# Redesigning a nanobody against SdhE, change by change

The surface this nanobody covers is made of helices, with leucine and isoleucine side chains lying among charged and polar ones. It belongs to SdhE, an FAD assembly factor from Alphaproteobacteria.

Target sequence, possibly a single domain: MNDEITNLKKIIRYRSLYSGTKETDIIYKRIIIDKLDNLNKEELLLLSSLFNEISDNVIFNFLTKKSKPSIKYQDLINKLINET

Starting nanobody, 125 residues: DVQLVESGGGLVQPGGSLRLSCAASGRTFSYLPMGWFRQAPGKAREFVVAIKLSGITYDAVSLEGRFTISRDNAKNTVYLQINSLRPEDTAVYYCASGVIYPTRDGSESFYWLYWGQGTLVTVSS

Structure prediction before any mutation:
């Protein structure tokens, strides 16, 4: 149980650090990595799906409000952007 | 949590075909990859096939394309079609779900979180 959430956070953290550009890495750290402990298991699974389905360039545009995500991801993205 | 329940196992003759089903419960099915594993008596659990939400599939090379995965998102169900069955295909088949992440060399890896109880397939004449 704790191992599952811990492993999910490790997977997401690893993916976020190796996005391919410095600009994306900075945004991923501030908006995603620093907020991982605020996410529940379902949100972590959905975030993993986001990384699996959507390219870093498109995710970056969601996080910087340059484009709007689909309904599936809207609540997650809004939580990440609007939280401390 | 995701609960996975396999069905469709049974006794089949060599050269035959069989279709296994895996019913998934829970909200997360709609965004998780799904896969099939098998475990023959006395052997380690073996990857068979996986499918992403996008429909992209991953097959174990050693199984020569005899195993086809598909998913029906409206029914929260994944299927395994097994063709040209051989005695060495005798195993307990497990449905699994988890997450995908990229590895350093640009390939993808799976972390399998959820497992069904399995369904037995026996291939004998």
């Amino acid at each position: 149980m704790n191992d599952e959430i811990t492993n999910l956070k490790k997977i997401i953290r690893y993916r976020s650090l190796y996005s391919g550009t410095k600009e994306t890495d900075i945004i991923y750290k501030r908006i995603i990595i620093d907020k991982l402990d605020n996410l529940n298991k379902e949100e972590l699974l959905l975030l993993s799906s986001l990384f699996n389905e959507i390219s870093d360039n498109v995710i970056f545009n969601f996080l910087t409000k340059k484009s709007k995500p689909s309904i599936k991801y809207q609540d997650l993205i809004n939580k990440l952007i609007n939280e401390t | 949590d995701v609960q996975l329940v396999e069905s469709g196992g049974g006794l089949v003759q060599p050269g035959g075909s069989l279709r296994l089903s895996c019913a998934a419960s829970g909200r997360t099915f709609s965004y998780l990859p799904m896969g099939w594993f098998r475990q023959a008596p006395g052997k380690a659990r073996e990857f068979v096939v996986a499918i992403k939400l996008s429909g992209i599939t991953y097959d174990a090379v050693s199984l020569e394309g005899r195993f086809t995965i598909s998913r029906d998102n409206a029914k929260n169900t994944v299927y395994l079609q097994i063709n040209s069955l051989r005695p060495e295909d005798t195993a307990v088949y497990y449905c699994a779900s988890g997450v995908i992440y990229p590895t350093r060399d640009g390939s993808e890896s799976f972390y399998w979180l959820y497992w069904g109880q399995g369904t037995l397939v026996t291939v004998s004449s």

All structures and changes in binding here come from computation, not experiment. A script chooses the changes, and each design is compared with the baseline, the best design so far. Numbering is sequential along each chain. Target residues are marked as such; all others belong to the nanobody, whose binding loops are CDR1, CDR2 and CDR3.

## 1. p.Pro33Ala

Pro33, in CDR1, has no lasting contact with the target. What does alanine do here?

Prediction: Computed binding goes up, and this becomes the baseline. Ala33 makes no contact either, but other residues shift. Thr28, Ser30 and Tyr111 gain contacts with target Glu42, Lys72 and Leu8, respectively, while Tyr31 leaves target Ser49 and Ile100 stops packing against target Asn52. Removing proline's rigid ring may let the loop settle differently.

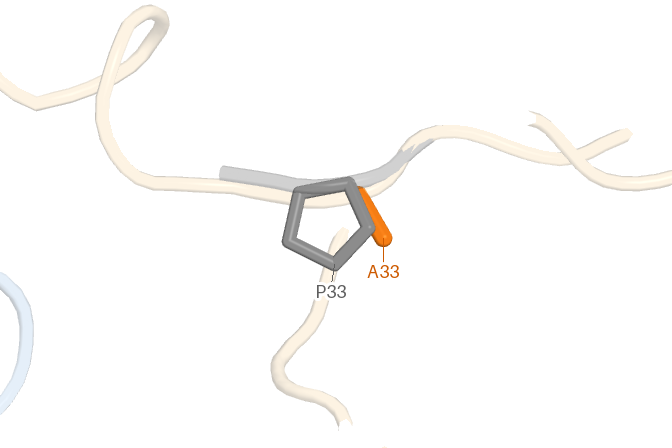
The p.Pro33Ala site, with the old side chain gray, the new one orange, and no target residue (blue in close-ups) near enough to draw. Only one of the repeated predictions is pictured each time, with dashes for its possible hydrogen bonds; the description keeps to bonds found in a majority of the models.

## 2. p.Tyr58Asp, p.Ile100Val and p.Glu108Asp

Tyr58 in CDR2 and Glu108 in CDR3 make no steady target contact, while the backbone of Ile100, in CDR3, hydrogen-bonds to target Asn52. How do smaller replacements fare together?

Prediction: Computed binding rises, and all three changes carry forward. Neither aspartate engages the target, and Val100 only grazes target Ser48 and Asn52. Ser30 loses its backbone hydrogen bond to target Lys72, and Leu32 leaves target Leu45. These contacts do not explain the gain, and no single change can take credit.

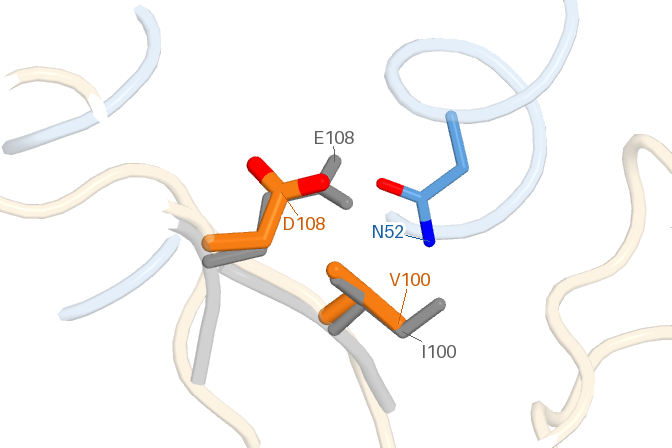
Close-up of p.Ile100Val and p.Glu108Asp with target Asn52.

## 3. p.Arg104Pro

Arg104, in CDR3, hydrogen-bonds through its backbone to target Tyr14. What happens with proline?

Prediction: Computed binding holds about steady, so the baseline stays. Pro104 merely brushes target Tyr14, while Ser30 regains its bond to target Lys72. The lost bond may be minor, or offset.

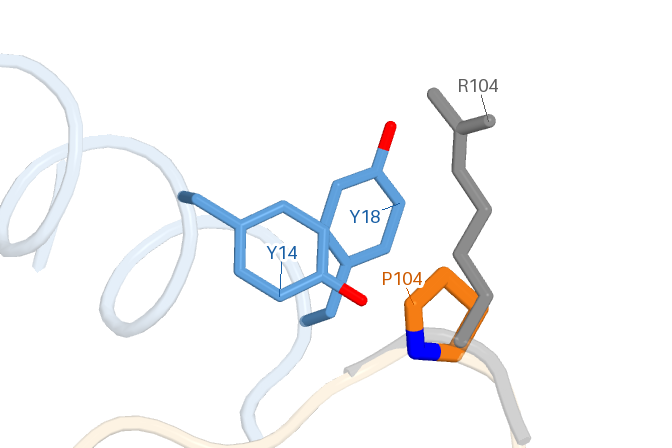
Close-up of p.Arg104Pro with target Tyr14 and Tyr18.

## 4. p.Ile56Thr

Ile56, in CDR2, has no regular partner on the target. Does a more polar residue matter?

Prediction: Computed binding hardly moves, and the baseline stands. Threonine also stays out of the interface, which probably explains the indifference.

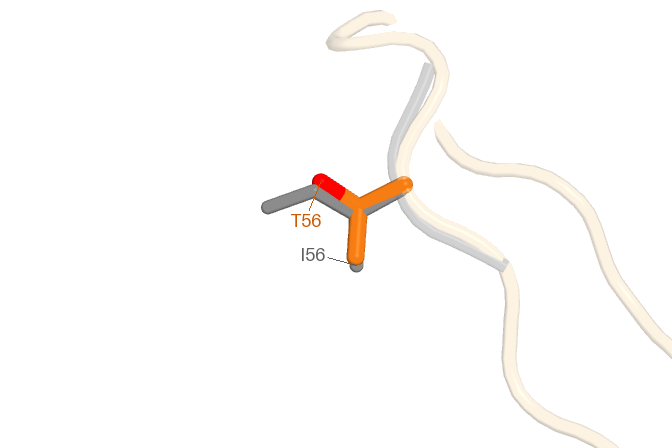
The p.Ile56Thr site, with no target residue close enough to draw.

## 5. p.Ser109Gly

Ser109, in CDR3, makes no sustained target contact. What follows from removing its side chain?

Prediction: Computed binding is about the same, and serine stays. Gly109 makes no contact, and the return of Ser30's bond to target Lys72 brings no evident benefit.

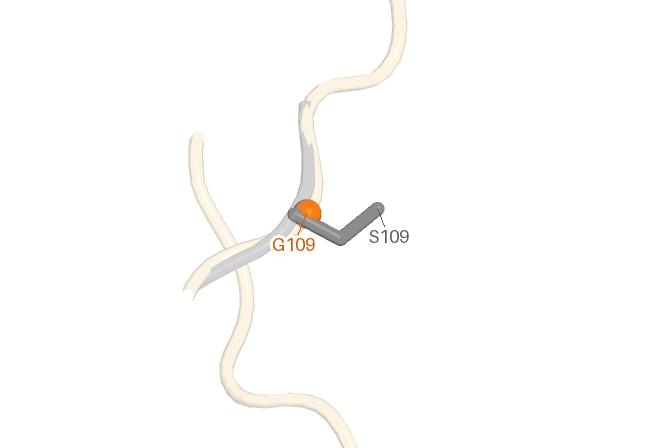
The p.Ser109Gly site, with no target residue within drawing range.

## 6. p.Ser30Gly

Ser30, in CDR1, lightly touches target Lys72. How does glycine compare?

Prediction: Computed binding stays roughly level, leaving the baseline in place. Gly30 hydrogen-bonds to target Lys72 through its backbone, which needs no side chain. Arg104 gains packing against target Tyr14, and Arg27 loses packing against target Glu42.

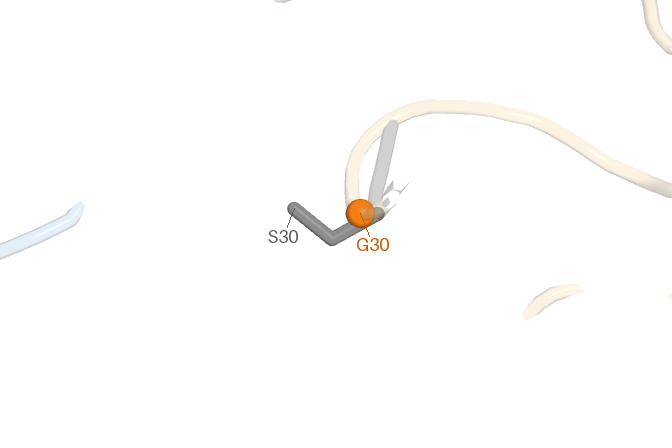
The p.Ser30Gly site, with no target residue near enough to show.

## 7. p.Arg27Tyr

Arg27, in CDR1, lies against target Glu42 and forms a salt bridge with it. What does tyrosine do here?

Prediction: Computed binding goes down sharply, and the baseline stays. The complex cannot be modelled reliably, so new contacts are unknown. Tyrosine lacks a positive charge to pair with glutamate, a likely cause.

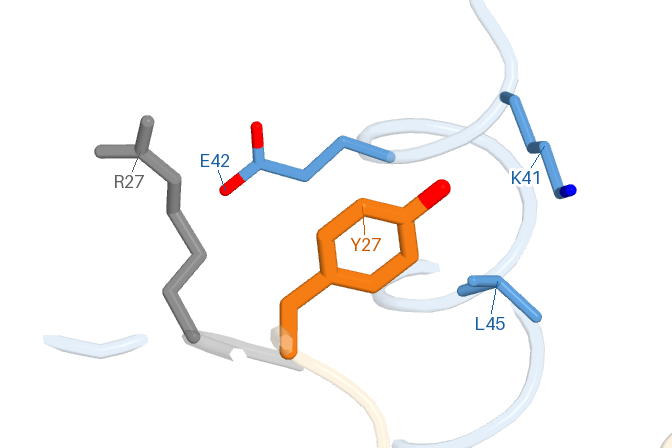
Close-up of p.Arg27Tyr with target Lys41, Glu42 and Leu45.

## 8. p.Met34Thr

Met34, in CDR1, has no stable target contact. What comes of a shorter, polar side chain?

Prediction: Computed binding goes up, and threonine joins the baseline. Thr34 makes no contact either, so the interface offers no explanation. An indirect effect on how the loop sits is possible.

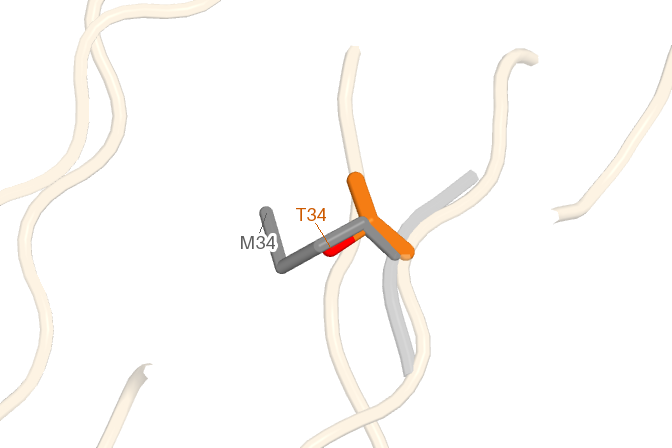
The p.Met34Thr site, with no target residue close enough to appear.

## 9. p.Arg27Trp

Arg27 still packs against target Glu42 and pairs with its charge. How does tryptophan fare?

Prediction: Computed binding falls steeply, and arginine stays. Trp27 keeps the packing against target Glu42 but loses the salt bridge. Together with the tyrosine result, this suggests that bulk cannot substitute for charge here.

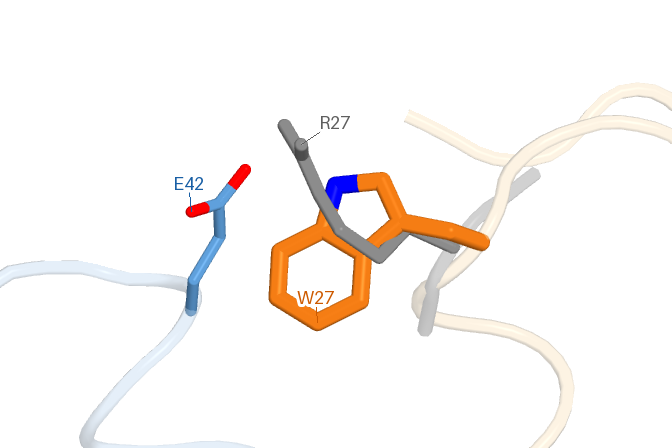
Close-up of p.Arg27Trp with target Glu42.

## 10. p.Tyr31Met

Tyr31, in CDR1, rests on target Leu45, Leu46 and Lys72. What changes with methionine?

Prediction: Computed binding goes down, so tyrosine remains. Met31 keeps the leucine contacts but misses target Lys72. A broad ring probably covers both the leucines and the lysine's hydrocarbon stalk better than a slim, flexible chain.

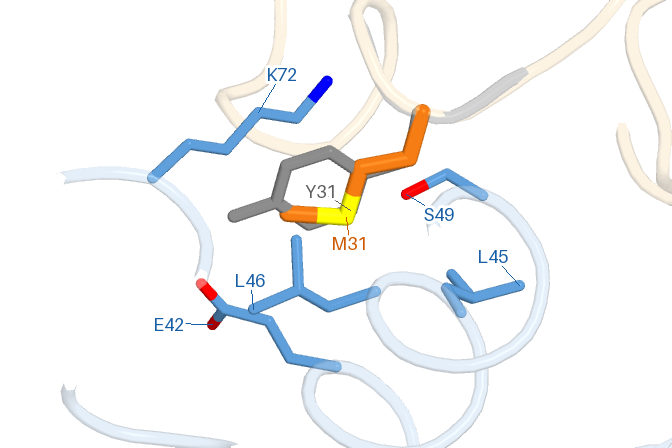
Close-up of p.Tyr31Met with target Glu42, Leu45, Leu46, Ser49 and Lys72.

## 11. p.Arg27Tyr, p.Tyr111Trp and p.Leu113Asn

Arg27 forms the salt bridge to target Glu42. In CDR3, Tyr111 hydrogen-bonds to target Asn7 and packs against target Asn7, Leu8 and Ile11, while Leu113 leans on target Glu4. What if all three change?

Prediction: Computed binding drops heavily, and the baseline holds. No trustworthy bound arrangement emerges. Because p.Arg27Tyr alone causes a large fall, this says little about the other two changes.

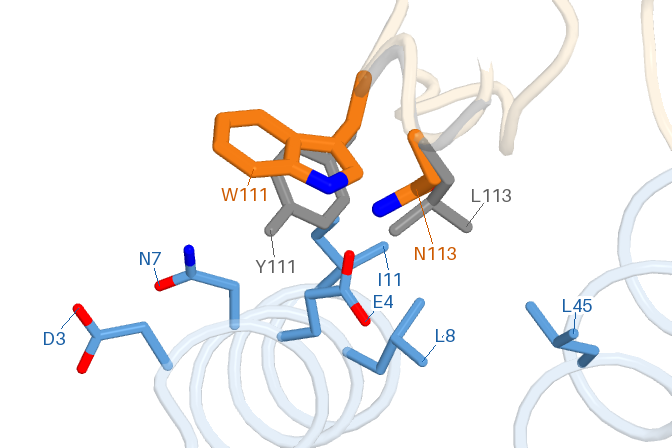
Close-up of p.Tyr111Trp and p.Leu113Asn, laid onto the earlier design's pose, with target Glu4, Asn7, Leu8 and Ile11.

## 12. p.Ser30Asn, p.Val99Ala and p.Val100Ile

Ser30 grazes target Lys72. In CDR3, Val99 sits against target Leu8 and Ser48, and Val100 skims target Ser48 and Asn52. How does this combination compare?

Prediction: There is a large fall in computed binding, and the baseline stays. Asn30 makes a backbone hydrogen bond to target Lys72, and Ile100 packs against target Asn52. However, Ala99 scarcely reaches valine's partners, and Arg104 loses its bond to target Tyr14. A gap at position 99 is a plausible cause, though it is not tested alone.

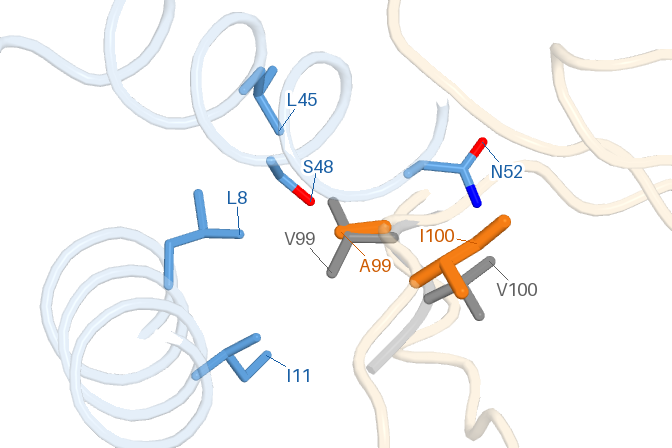
Close-up of p.Val99Ala and p.Val100Ile with target Leu8, Ser48 and Asn52.

## 13. p.Thr28Lys

Thr28, in CDR1, nestles against target Glu42 and Leu45. What does a long, positive side chain do?

Prediction: Computed binding goes down by a wide margin, so threonine stays. Lys28 touches the same residues without forming a salt bridge, and Tyr31 gains a hydrogen bond to target Glu42. The contacts do not account for the loss. Lysine may fit poorly beside leucine where compact threonine sits comfortably.

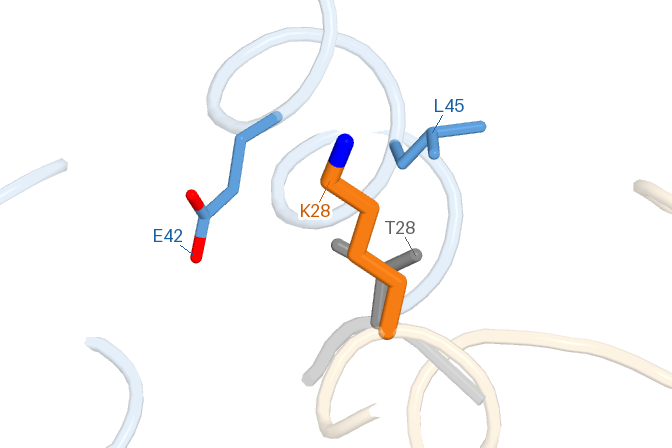
Close-up of p.Thr28Lys with target Glu42 and Leu45.

## 14. p.Tyr31Phe, p.Tyr111Val and p.Leu113Ala

Tyr31 covers target Leu45, Leu46 and Lys72; Tyr111 engages target Asn7, Leu8 and Ile11; Leu113 meets target Glu4. What happens when all three shrink?

Prediction: Computed binding plunges, and the baseline remains. The binder's placement is too uncertain to read contacts. Losing both hydroxyls and much CDR3 bulk could weaken the fit, but the effects cannot be separated.

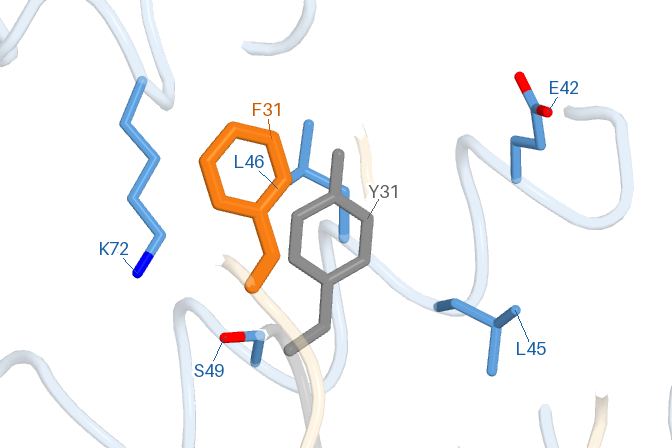
Close-up of p.Tyr31Phe with target Glu42, Leu45, Leu46, Ser49 and Lys72.

## 15. p.Tyr101Trp, p.Thr103Ile and p.Tyr114Ser

In CDR3, Tyr101 packs against target Ile11, Thr103 brushes target Tyr14, and Tyr114 hydrogen-bonds to target Lys41. What is the net effect of replacing them?

Prediction: Computed binding is little changed, and the baseline stays. Trp101 spans target Ile11 and Tyr14, while Ile103 packs against target Tyr14 and makes a backbone hydrogen bond to target Tyr18. Arg104 also reaches target Tyr18, and Ser30 bonds to target Lys72. Ser114 loses contact, so gains and losses may cancel.

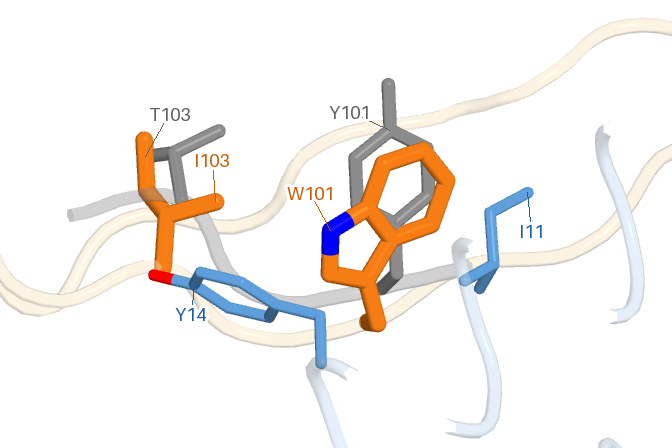
Close-up of p.Tyr101Trp and p.Thr103Ile with target Ile11 and Tyr14.

## 16. p.Ser30Arg, p.Tyr31His and p.Tyr111Trp

Ser30 skims target Lys72, and Tyr31 packs against it and target Leu45 and Leu46. Tyr111 bonds to target Asn7 and covers target Leu8 and Ile11. How do these replacements fare?

Prediction: Computed binding goes far down, and the baseline holds. Arg30 makes a backbone hydrogen bond to target Lys72 but brings positive charges together. His31 keeps only the leucines. Trp111 extends its packing to target Glu4 but loses the hydrogen bond. Val100 gains packing against target Asn52, while Val99 leaves target Leu8 and Ser48. Repulsion and lost contacts may both contribute.

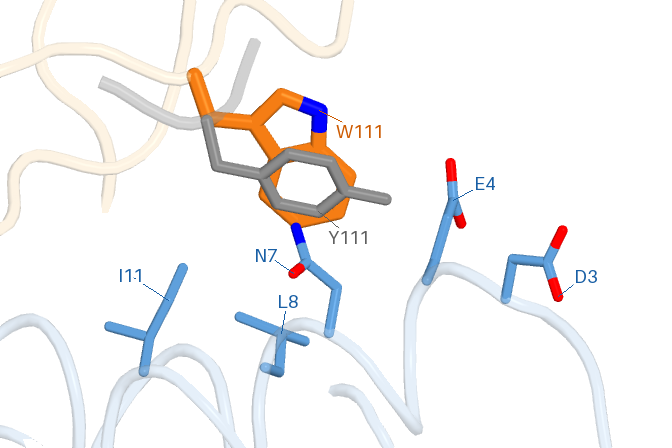
Close-up of p.Tyr111Trp with target Glu4, Asn7, Leu8 and Ile11.

## 17. p.Thr103Arg

Thr103 makes only glancing contact with target Tyr14. What does arginine do?

Prediction: Computed binding barely shifts, and threonine stays. Arg103 touches just as lightly. New hydrogen bonds from Pro102's backbone to target Tyr14 and from Arg104 to target Tyr18 bring no clear gain.

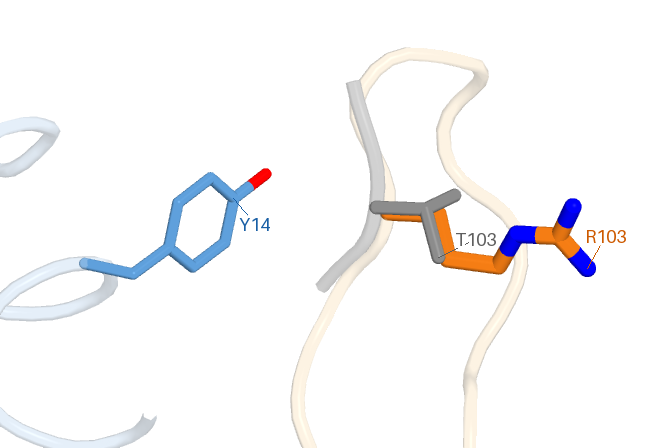
Close-up of p.Thr103Arg with target Tyr14.

## 18. p.Thr103Ile

Thr103 again starts out grazing target Tyr14. How does isoleucine fare alone?

Prediction: Computed binding is essentially unchanged, as is the baseline. Ile103 hydrogen-bonds to target Tyr18 through its backbone. With polar, charged and hydrophobic residues performing alike, this side chain probably contributes little.

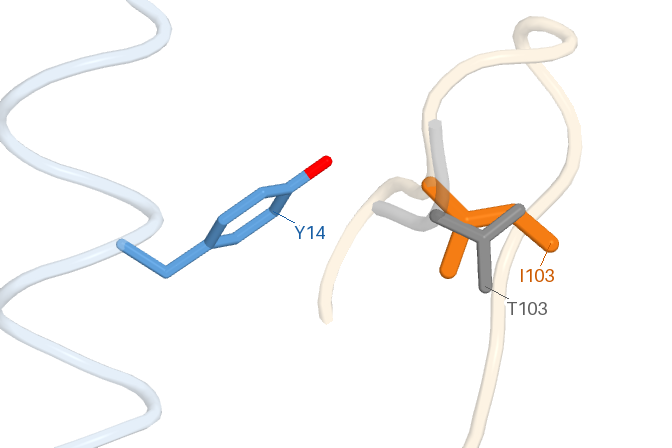
Close-up of p.Thr103Ile with target Tyr14.

## What this target wants

The best design is design 8, carrying p.Pro33Ala, p.Met34Thr, p.Tyr58Asp, p.Ile100Val and p.Glu108Asp. Its computed binding is far above the starting nanobody's, and its interface is modelled with moderate confidence.

Final sequence: DVQLVESGGGLVQPGGSLRLSCAASGRTFSYLATGWFRQAPGKAREFVVAIKLSGITDDAVSLEGRFTISRDNAKNTVYLQINSLRPEDTAVYYCASGVVYPTRDGSDSFYWLYWGQGTLVTVSS

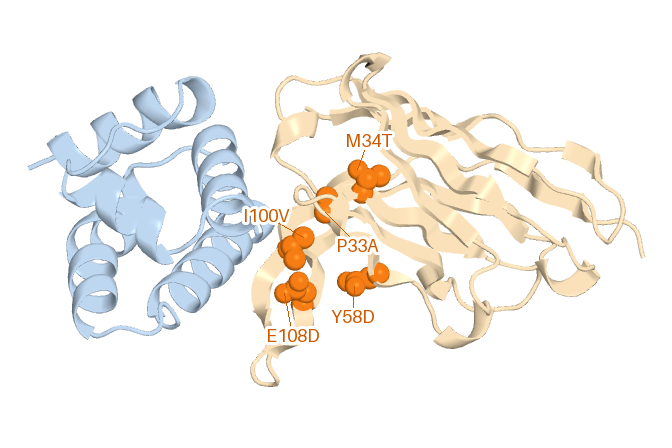
The final complex, with the target pale blue, the binder pale orange and side chains that differ from the start as orange spheres.

The gains come from positions with little or no direct target contact, so the predictions favor exploring around the interface while preserving its center. The clearest preferences lie in CDR1: positive Arg27 opposite target Glu42, compact Thr28 against target Glu42 and Leu45, and aromatic Tyr31 across target Leu45, Leu46 and Lys72.

In CDR3, they favor keeping hydrophobic Val99 against target Leu8 and Ser48, Tyr111 with its hydrogen bond to target Asn7 and its ring over target Leu8 and Ile11, and Leu113 against target Glu4, though this evidence comes only from combined changes. Leu53, Tyr101, Pro102, Arg104 and Tyr114 complete the modelled interface, without being shown to be essential. Positions 56, 103, 104 and 109 tolerate the replacements tried, and position 30 accepts glycine.

The predictions argue against uncharged aromatics at position 27, lysine at 28 and methionine at 31. More tentatively, they disfavor shrinking Val99 or Tyr111, or placing a positive charge beside target Lys72.